Substitutions in an antibody Fv against a DUF1795 domain-containing protein

Target, a DUF1795 domain-containing protein from Rhodobacterales: MFVFNEGTLDLPDSWKDQTINVISSTAAMEPGLTVSITRDTLPWGMGFSEYVEDQIKQIEDALDEFKLMGRKPATLSRAAAYEIECSWKAKQGPIHQIITTIQLADNRAMVITASVPGAMTPSQQTEVRRIVSTLNLQPRRS

Starting Fv: VH: QITLKESGPTLVKPTQTLTLTCTVSGFLVSKYKVNWIRQPPGKALEWLGVIFAHDGKLYNAAFMSRLTITKDNSKNQVVLTMNNMDPVDTATYYCARFKYKKGEEPEIYWGQGTLVTVSS VL: DIQMTQSPSSLSASVGDRVTITCKASQDIIRWLAWYQQKPGKAPKLLIYDTSKRLTGVPDRFSGSGYGTDFTFTISSLQPEDIATYFCQQGSGDVKTFGQGTKLEIK

Co-folded model of the target and the binder:
């Protein structure tokens, strides 16, 4: 059974939930600020710190002109988390991101990616980190 | 063919620093992580730490104060340095690649190990 | 860290015997457990991962089961080449931890 905001669908077990949440700011001082939420499952045998390092490597290998600008551990809603700040070059121009990976139960991860075309201002960086800090993890509904 | 081979001294005196080198072929240490594990005689394996492709490191907290893992990408080598050796550190030391894949069996490659004896 | 307690520490059995080794985790690891075989002077060899999944080339006589904190490794009919030490390993945390091993000998 697949559960989403409006209800449920009866899906075969062979179907994989690939839900992505995308949220965009409409505020005039935050033009182009977008937040996405994605989910993943850790491979057997891989701890959360290992997973984060592998994700950074995959991003660096995949993205043009990738620059890691900062990284730090965090705790969000009592869960282990890890923040990176980076830039890279998309087809439409530079992108600046703050990417927060959160450890979930049952060897799952959640990734919150905040993105701005060009460079993120200090005000935007502050607002992104404030928004992420409000994360409140709740039990899964069945 | 993937191989890992540990080299270094087999005898170390108490308080000395151990340096072991893992020479790798079949993959680049600049692209894949390498682990160090040891096994005291007749005892359990102990994971010591890992060095990641981009020089990030994770250490077992029990050894963290005296353990350093570094690498030399040009020689395709990973180096273990352990300070202040004690007779309880007598063990066979292994370097290893643990490759985990979603939905597939893991690929695990061990070196043959080197016994390091810590004795006066 | 997650501690792995393995029993028995040694075991003596005859060819053809069923052999059972147990491993207990200090906290719930769901099914994230592996079993290794180590012959004298050799590095460990992975036999079973994810509790019960045999690696390619591992004979059918080797099996694993369990969930949560209690895990079992079984050799259904012991063969002479199975003389080794067997370890469990948990795979759910960053720090890898191993059982202390079970030394298996032929009578």
């Amino acid at each position: 059974m697949f559960v989403f905001n409006e209800g449920t669908l009866d899906l075969p077990d062979s179907w994989k939930d690939q839900t992505i949440n995308v949220i965009s700011s409409t505020a005039a001082m935050e033009p182009g600020l977008t937040v996405s939420i994605t989910r993943d499952t850790l491979p057997w045998g891989m701890g959360f710190s290992e997973y984060v390092e592998d994700q950074i490597k995959q991003i660096e290998d995949a993205l043009d002109e990738f620059k890691l600008m900062g990284r730090k551990p965090a705790t969000l809603s009592r869960a282990a988390a890890y923040e990176i700040e980076c830039s890279w070059k998309a087809k439409q121009g530079p992108i600046h991101q703050i990417i927060t990976t959160i450890q979930l139960a049952d060897n799952r991860a959640m990734v919150i990616t905040a993105s701005v075309p060009g460079a993120m201002t200090p005000s935007q960086q502050t607002e992104v980190r404030r928004i992420v800090s409000t994360l409140n993890l709740q039990p899964r509904r069945s | 063919q993937i191989t890992l081979k540990e080299s270094g001294p087999t005898l170390v005196k108490p308080t000395q620093t151990l340096t072991l080198t893992c020479t790798v072929s079949g993959f680049l240490v600049s692209k894949y992580k390498v682990n160090w594990i040891r096994q005291p005689p007749g005892k359990a394996l102990e994971w010591l730490g890992v060095i990641f492709a981009h020089d990030g490191k994770l250490y077992n907290a029990a050894f963290m104060s005296r353990l350093t893992i570094t690498k030399d990408n040009s020689k395709n080598q990973v180096v273990l340095t352990m300070n202040n050796m004690d007779p309880v550190d007598t063990a066979t030391y292994y370097c290893a690649r643990f490759k985990y894949k979603k939905g597939e069996e893991p690929e695990i490659y061990w070196g043959q190990g080197t016994l390091v004896t810590v004795s006066s | 860290d997650i501690q792995m307690t393995q029993s028995p520490s040694s075991l003596s059995a005859s060819v053809g015997d069923r052999v059972t080794i147990t491993c207990k985790a200090s906290q719930d690891i769901i099914r994230w457990l592996a079993w290794y075989q180590q012959k004298p002077g050799k590095a460990p060899k992975l036999l079973i991962y994810d509790t019960s999944k045999r690696l390619t080339g591992v004979p059918d006589r080797f099996s694993g089961s369990g969930y949560g904190t209690d895990f079992t490794f079984t050799i259904s009919s012991l063969q002479p080449e199975d003389i080794a030490t067997y370890f469990c390993q948990q795979g759910s945390g960053d720090v890898k931890t191993f059982g202390q091993g079970t030394k298996l000998e032929i009578k």

The site centred on the target's L42–G47 loop, including W44, and continued onto a helix bearing S49, E50, E53 and K57, with D40, D106 and N107 at the margins. The light chain and CDR-H3 surrounded W44, CDR-L3 met the start of the helix, and CDR-H1 and CDR-H2 lay further along it. Antibody residues carry the prefix VH or VL, unprefixed residues are the target's, and each chain is numbered sequentially. All structures and binding changes were computed, not measured at the bench.

1. Consider VH K31→T/VH L58→V/VH P106→D/VL S92→T, which greatly weakened predicted binding. VH P106 had rested against W44, while the other three only grazed K57, S49 and N107, respectively. The mutant could not be placed reliably. A carboxylate beside the indole may have been costly, but its effect was not isolated.

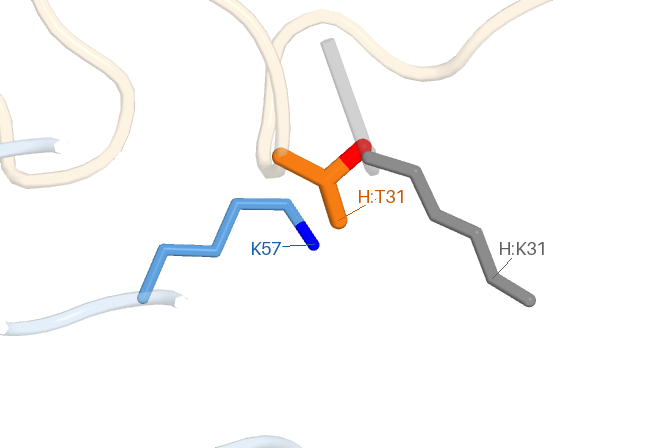
VH K31→T near target K57, with the old side chain gray, the new one orange and the target blue. The close-ups each come from a single predicted structure, whose polar contacts are dashed; the text follows the consensus of the predictions, so the two can differ.

2. Binding after VL K96→Q was predicted to be far worse than that of the parent sequence. The lysine had linked loop and helix, through a hydrogen bond to the G45 backbone and a salt bridge to E50. No dependable complex emerged with glutamine, which can donate hydrogen bonds but is shorter and neutral, suggesting that charge or reach mattered.

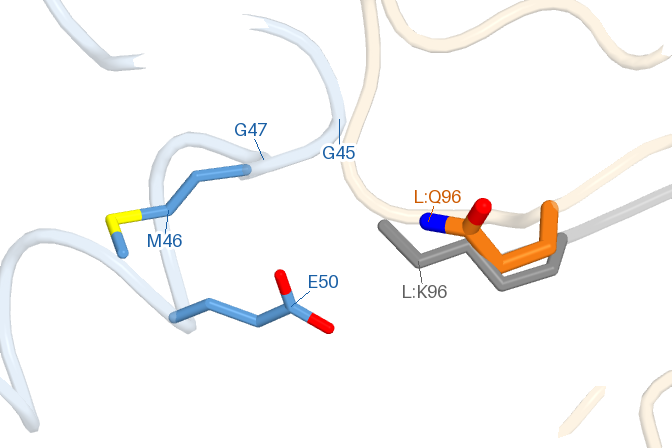
VL K96→Q with target G45, M46, G47 and E50.

3. The mutant VH K31→E/VH K102→S/VL D94→A was modelled as a much looser binder. VH K31 had only brushed K57, but VH K102 had paired with D40, and VL D94 had hydrogen-bonded to S49 and the F48 and S49 backbone. The new pose was uncertain, though serine cannot supply that salt bridge, nor alanine those hydrogen bonds.

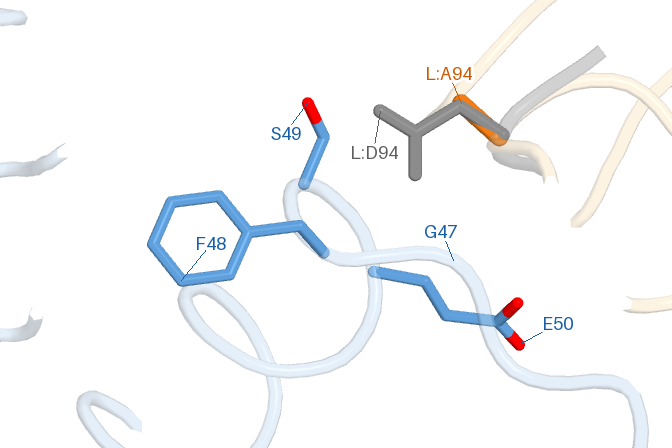
VL D94→A with target G47 through E50.

4. With VH Y100→R/VH K101→T/VH K102→E/VL A34→V, predicted binding fell steeply. VH Y100 had covered W44, G45 and M46, VL A34 had adjoined W44, and VH K101 had skimmed P43. Without a trustworthy pose, losing the aromatic ring, crowding W44 and reversing the charge opposite D40 all remained possible causes.

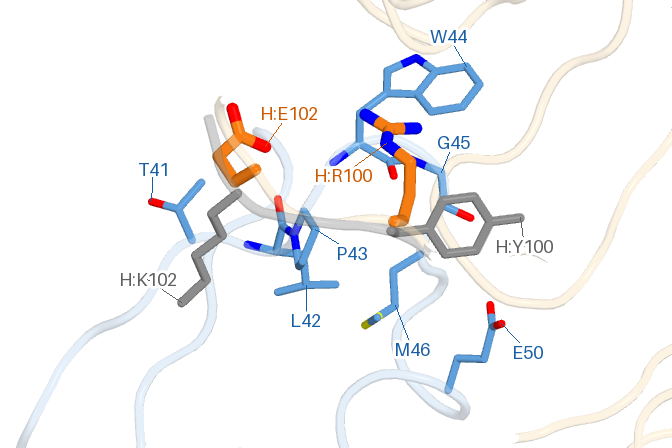
VH Y100→R/VH K102→E laid onto the parent's pose, with target T41 through M46 and E50.

5. Predicted binding after VL L33→V was on par with the parent sequence. Both side chains lay at the fringe of W44, so shortening this one apparently mattered little. VH K33 lost its contact with E50, and the substitution was not kept.

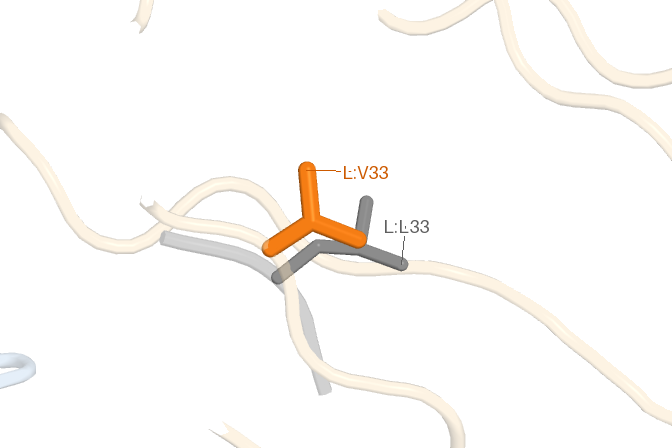
VL L33→V, with no target residue near enough to draw.

6. The mutant VH K33→R/VH F52→L/VH Y100→R/VL D50→P was expected to bind far more weakly. All four positions had touched the target: VH K33 at E50 and D54, VH F52 at E50 and E53, and the other two at the W44 loop. No reliable pose remained. Removing two aromatic faces was a plausible cause, as was forcing proline into CDR-L2.

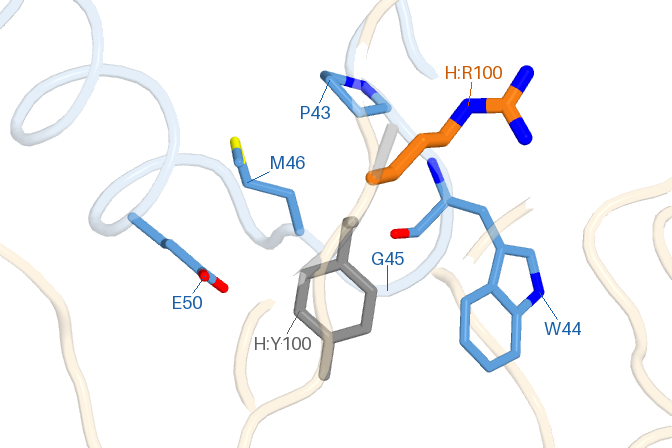
VH Y100→R with target P43 through M46 and E50.

7. Take VL W32→R, which improved predicted binding. Tryptophan had lain against P43, W44 and N107. Arginine kept the last two contacts and hydrogen-bonded to the L42 and P43 backbone, while VL S92 gained hydrogen bonds to N107. A guanidinium probably suited this spot because it offers both a flat face and donors for the loop's carbonyls. This mutant became the parent sequence.

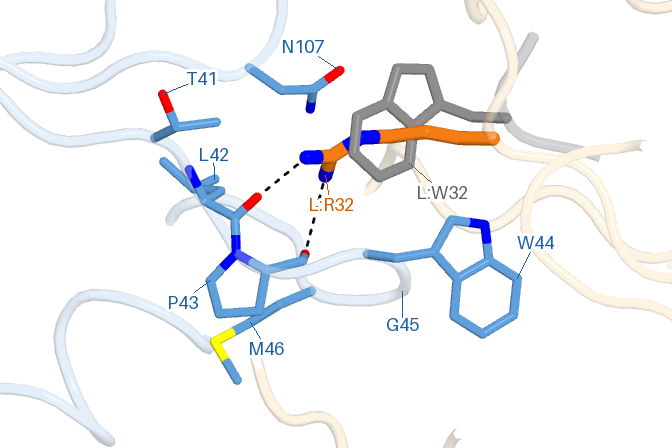
VL W32→R with target T41 through M46 and N107.

8. Binding after VH F52→L/VL R31→P/VL R32→L/VL G93→V was computed to be much worse than the parent's. Leucine could not reproduce the hydrogen bonds of VL R32 or the aromatic face of VH F52. VL R31 and VL G93 had scarcely met the target, though adding proline or replacing glycine could distort their loops. The pose was too uncertain to distinguish these explanations.

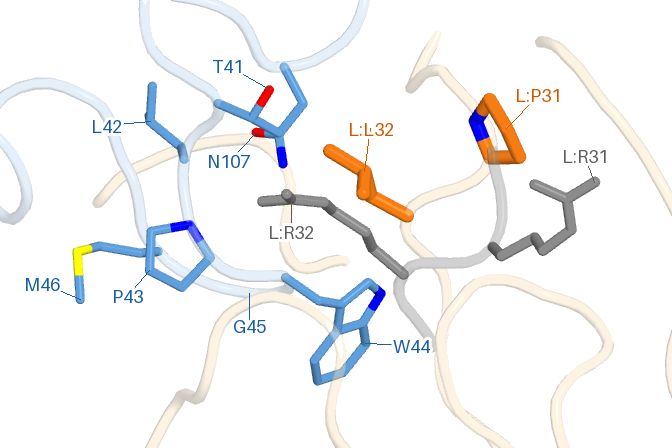
VL R31→P/VL R32→L with target T41 through M46 and N107.

9. The mutant VH H54→S/VL I30→N/VL R31→S/VL G93→S was predicted to bind more tightly. VH S54 preserved histidine's hydrogen bond to E53 but gave up its packing against E53, I56 and K57. VL N30 met D106 more lightly than isoleucine had, VL S31 and VL S93 stayed peripheral, and VL D94 now sat near the similarly charged E50. These contacts did not explain the gain. All four substitutions were carried forward.

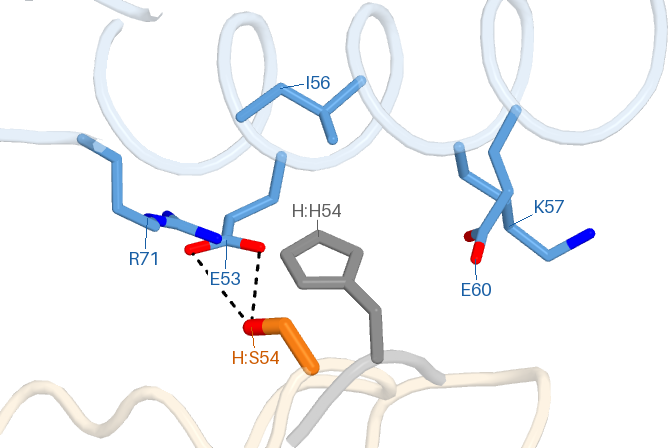
VH H54→S with target E53, I56, K57, E60 and R71.

10. Consider VH S30→T/VH K31→Q/VH G56→N, which strengthened modelled binding. VH Q31 hydrogen-bonded to K57, which the lysine had only grazed, and VH T30 came just within reach of it. VH N56 lay against E53 and hydrogen-bonded to it, where glycine had made no steady contact. The two amides plausibly improved the hold on the helix, although neither was tested alone. All three entered the parent sequence.

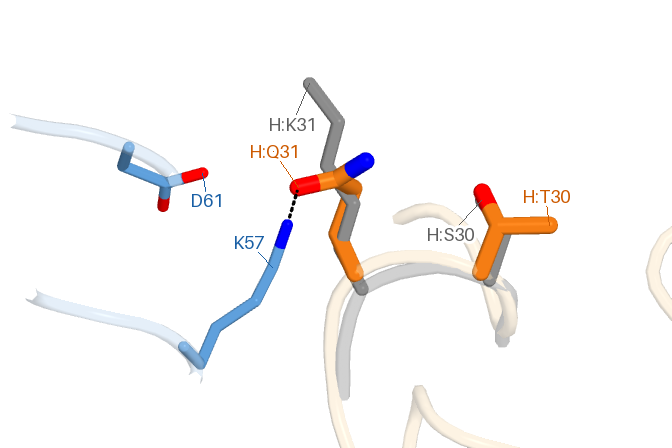
VH S30→T/VH K31→Q with target K57 and D61.

11. Predicted binding after VH Q31→E/VH K33→D/VL R32→Y/VL T51→A roughly matched the parent's. VH E31 formed a salt bridge with K57 but approached D61, and VH D33 put an acid beside E50, while VH K99 gained a salt bridge to D54. VL Y32 lay along the loop and kept the backbone hydrogen bond to L42, though not to P43. VL A51, like the threonine, made no steady contact. Gains and penalties may have cancelled, and the parent was retained.

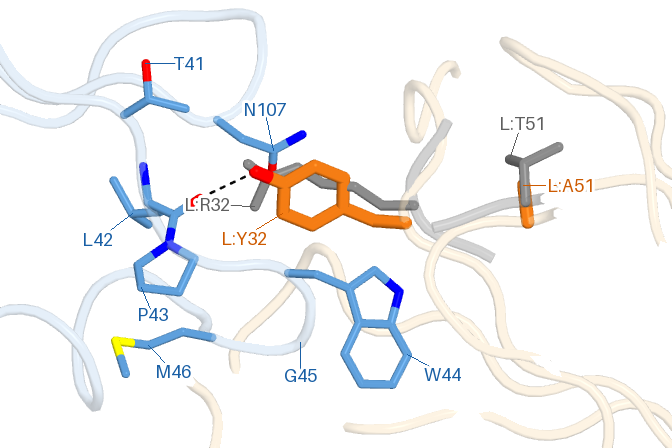
VL R32→Y/VL T51→A with target T41 through M46 and N107.

12. The mutant VH K57→T/VL L33→V/VL S92→A was expected to bind about as well as the parent sequence. The first position stayed clear of the target and the second remained marginal to W44. VL A92 lost serine's side-chain hydrogen bond to N107 but kept the backbone one, suggesting that the hydroxyl was dispensable. None was carried forward.

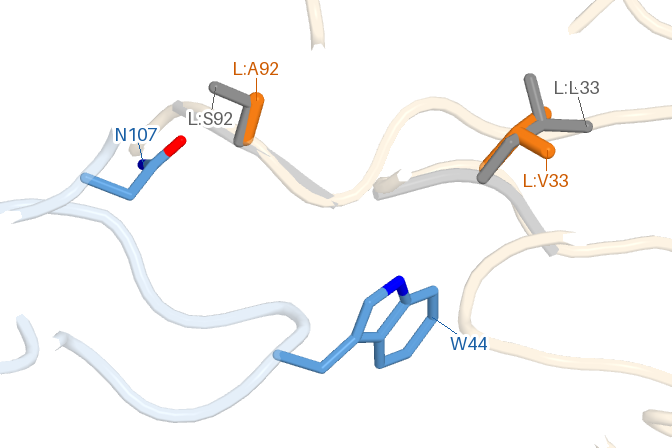
VL L33→V/VL S92→A with target W44 and N107.

13. Take VL K96→M, which sharply reduced predicted binding. Methionine held neither G45 nor E50. The hydrogen bond from VH Q31 to K57 also disappeared, and new contacts between VH K102 and T41 did not compensate. Since neither a polar amide nor a long hydrophobic chain could stand in for lysine, its ammonium group was probably what counted.

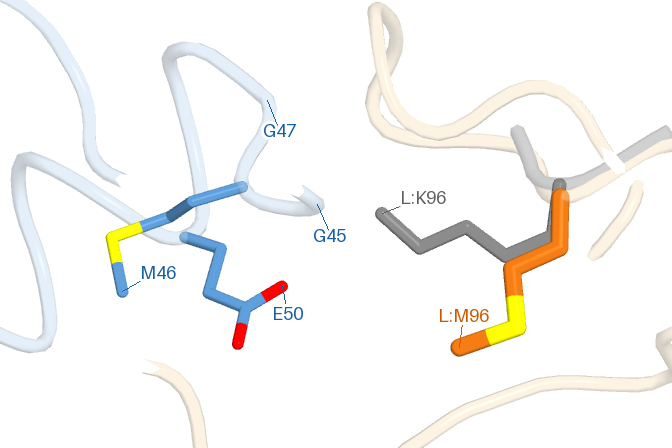
VL K96→M with target G45, M46, G47 and E50.

14. Binding after VL L33→V, now made alone in the current parent sequence, was again computed to be about unchanged. Valine only skirted W44, as leucine had, and the parent kept its leucine.

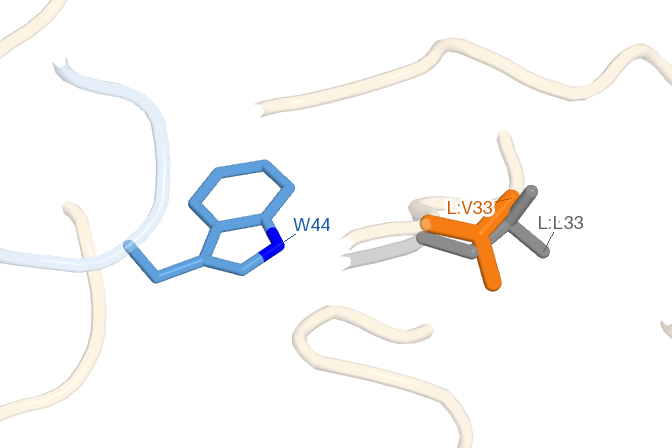
VL L33→V with target W44.

15. The mutant VH G103→D was modelled as comparable to the parent sequence. Neither residue engaged the target steadily. Contacts from VH K102 to P43 and from VL N30 to D106 lapsed, hinting that these edges had some latitude. The substitution was not adopted.

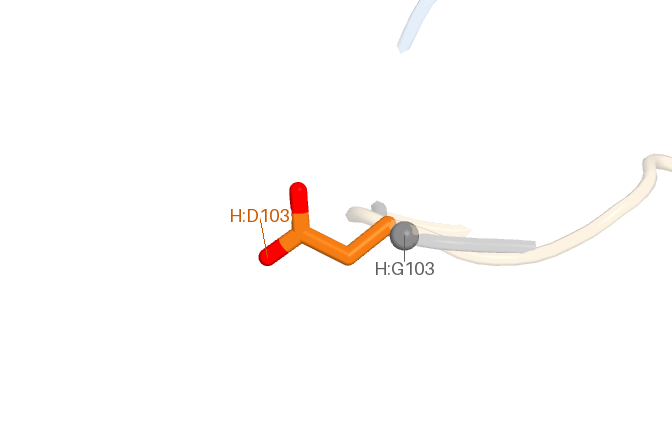
VH G103→D, with no target residue near enough to draw.

16. With VL D94→Q, predicted binding worsened. Aspartate had hydrogen-bonded to the S49 side chain and the backbone of F48, S49 and E50, whereas glutamine merely touched G47. A salt bridge from VH K33 to D54 reappeared without making up the loss. The short carboxylate probably capped the start of the helix, a benefit outweighing its proximity to E50 and consistent with the earlier mutant containing alanine here.

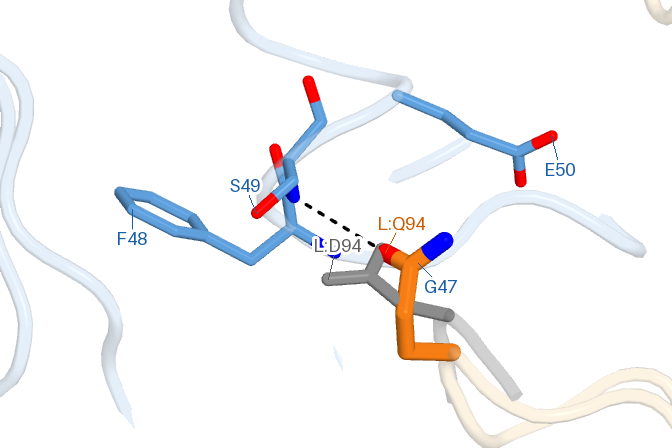
VL D94→Q with target G47 through E50.

The best design was mutant 10, carrying VH S30→T/VH K31→Q/VH H54→S/VH G56→N and VL I30→N/VL R31→S/VL W32→R/VL G93→S. Its interface was modelled with confidence, and it was predicted to bind far better than the starting Fv.

Final Fv: VH: QITLKESGPTLVKPTQTLTLTCTVSGFLVTQYKVNWIRQPPGKALEWLGVIFASDNKLYNAAFMSRLTITKDNSKNQVVLTMNNMDPVDTATYYCARFKYKKGEEPEIYWGQGTLVTVSS VL: DIQMTQSPSSLSASVGDRVTITCKASQDINSRLAWYQQKPGKAPKLLIYDTSKRLTGVPDRFSGSGYGTDFTFTISSLQPEDIATYFCQQGSSDVKTFGQGTKLEIK

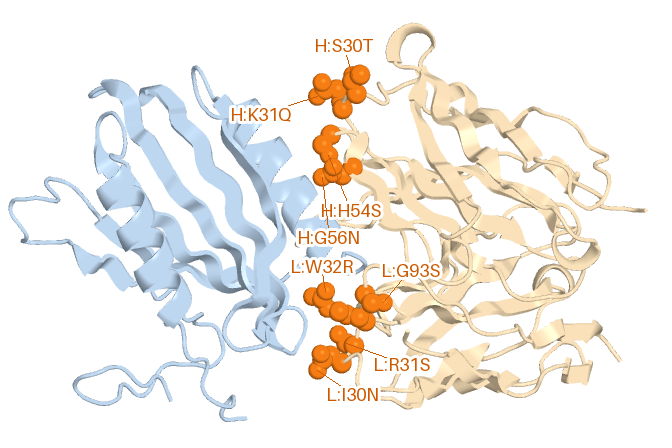
The final complex, with the target pale blue, the Fv pale orange and side chains that differ from the start as orange spheres.

The predictions favored a binder that surrounded W44 while hydrogen-bonding to the target backbone on either side. Single substitutions gave the clearest evidence: arginine at VL 32 for the L42 and P43 backbone, lysine at VL 96 for G45 and E50, and aspartate at VL 94 for the start of the helix. Tyrosine at VL 32 was tolerated in one combination. Along the helix, neutral polar residues at VH 31, VH 54 and VH 56 appeared to suit K57 and E53, although they arrived in groups.

The predictions argued against neutral replacements for VL K96 or VL D94. More tentatively, they favored keeping the aromatics VH F52 and VH Y100, the positive VH K102 opposite D40, and the compact VH P106, VL A34 and VL D50 around W44, since all were altered only in combinations that fared badly. Peripheral changes at VL 33 and VH 103 offered no predicted gain.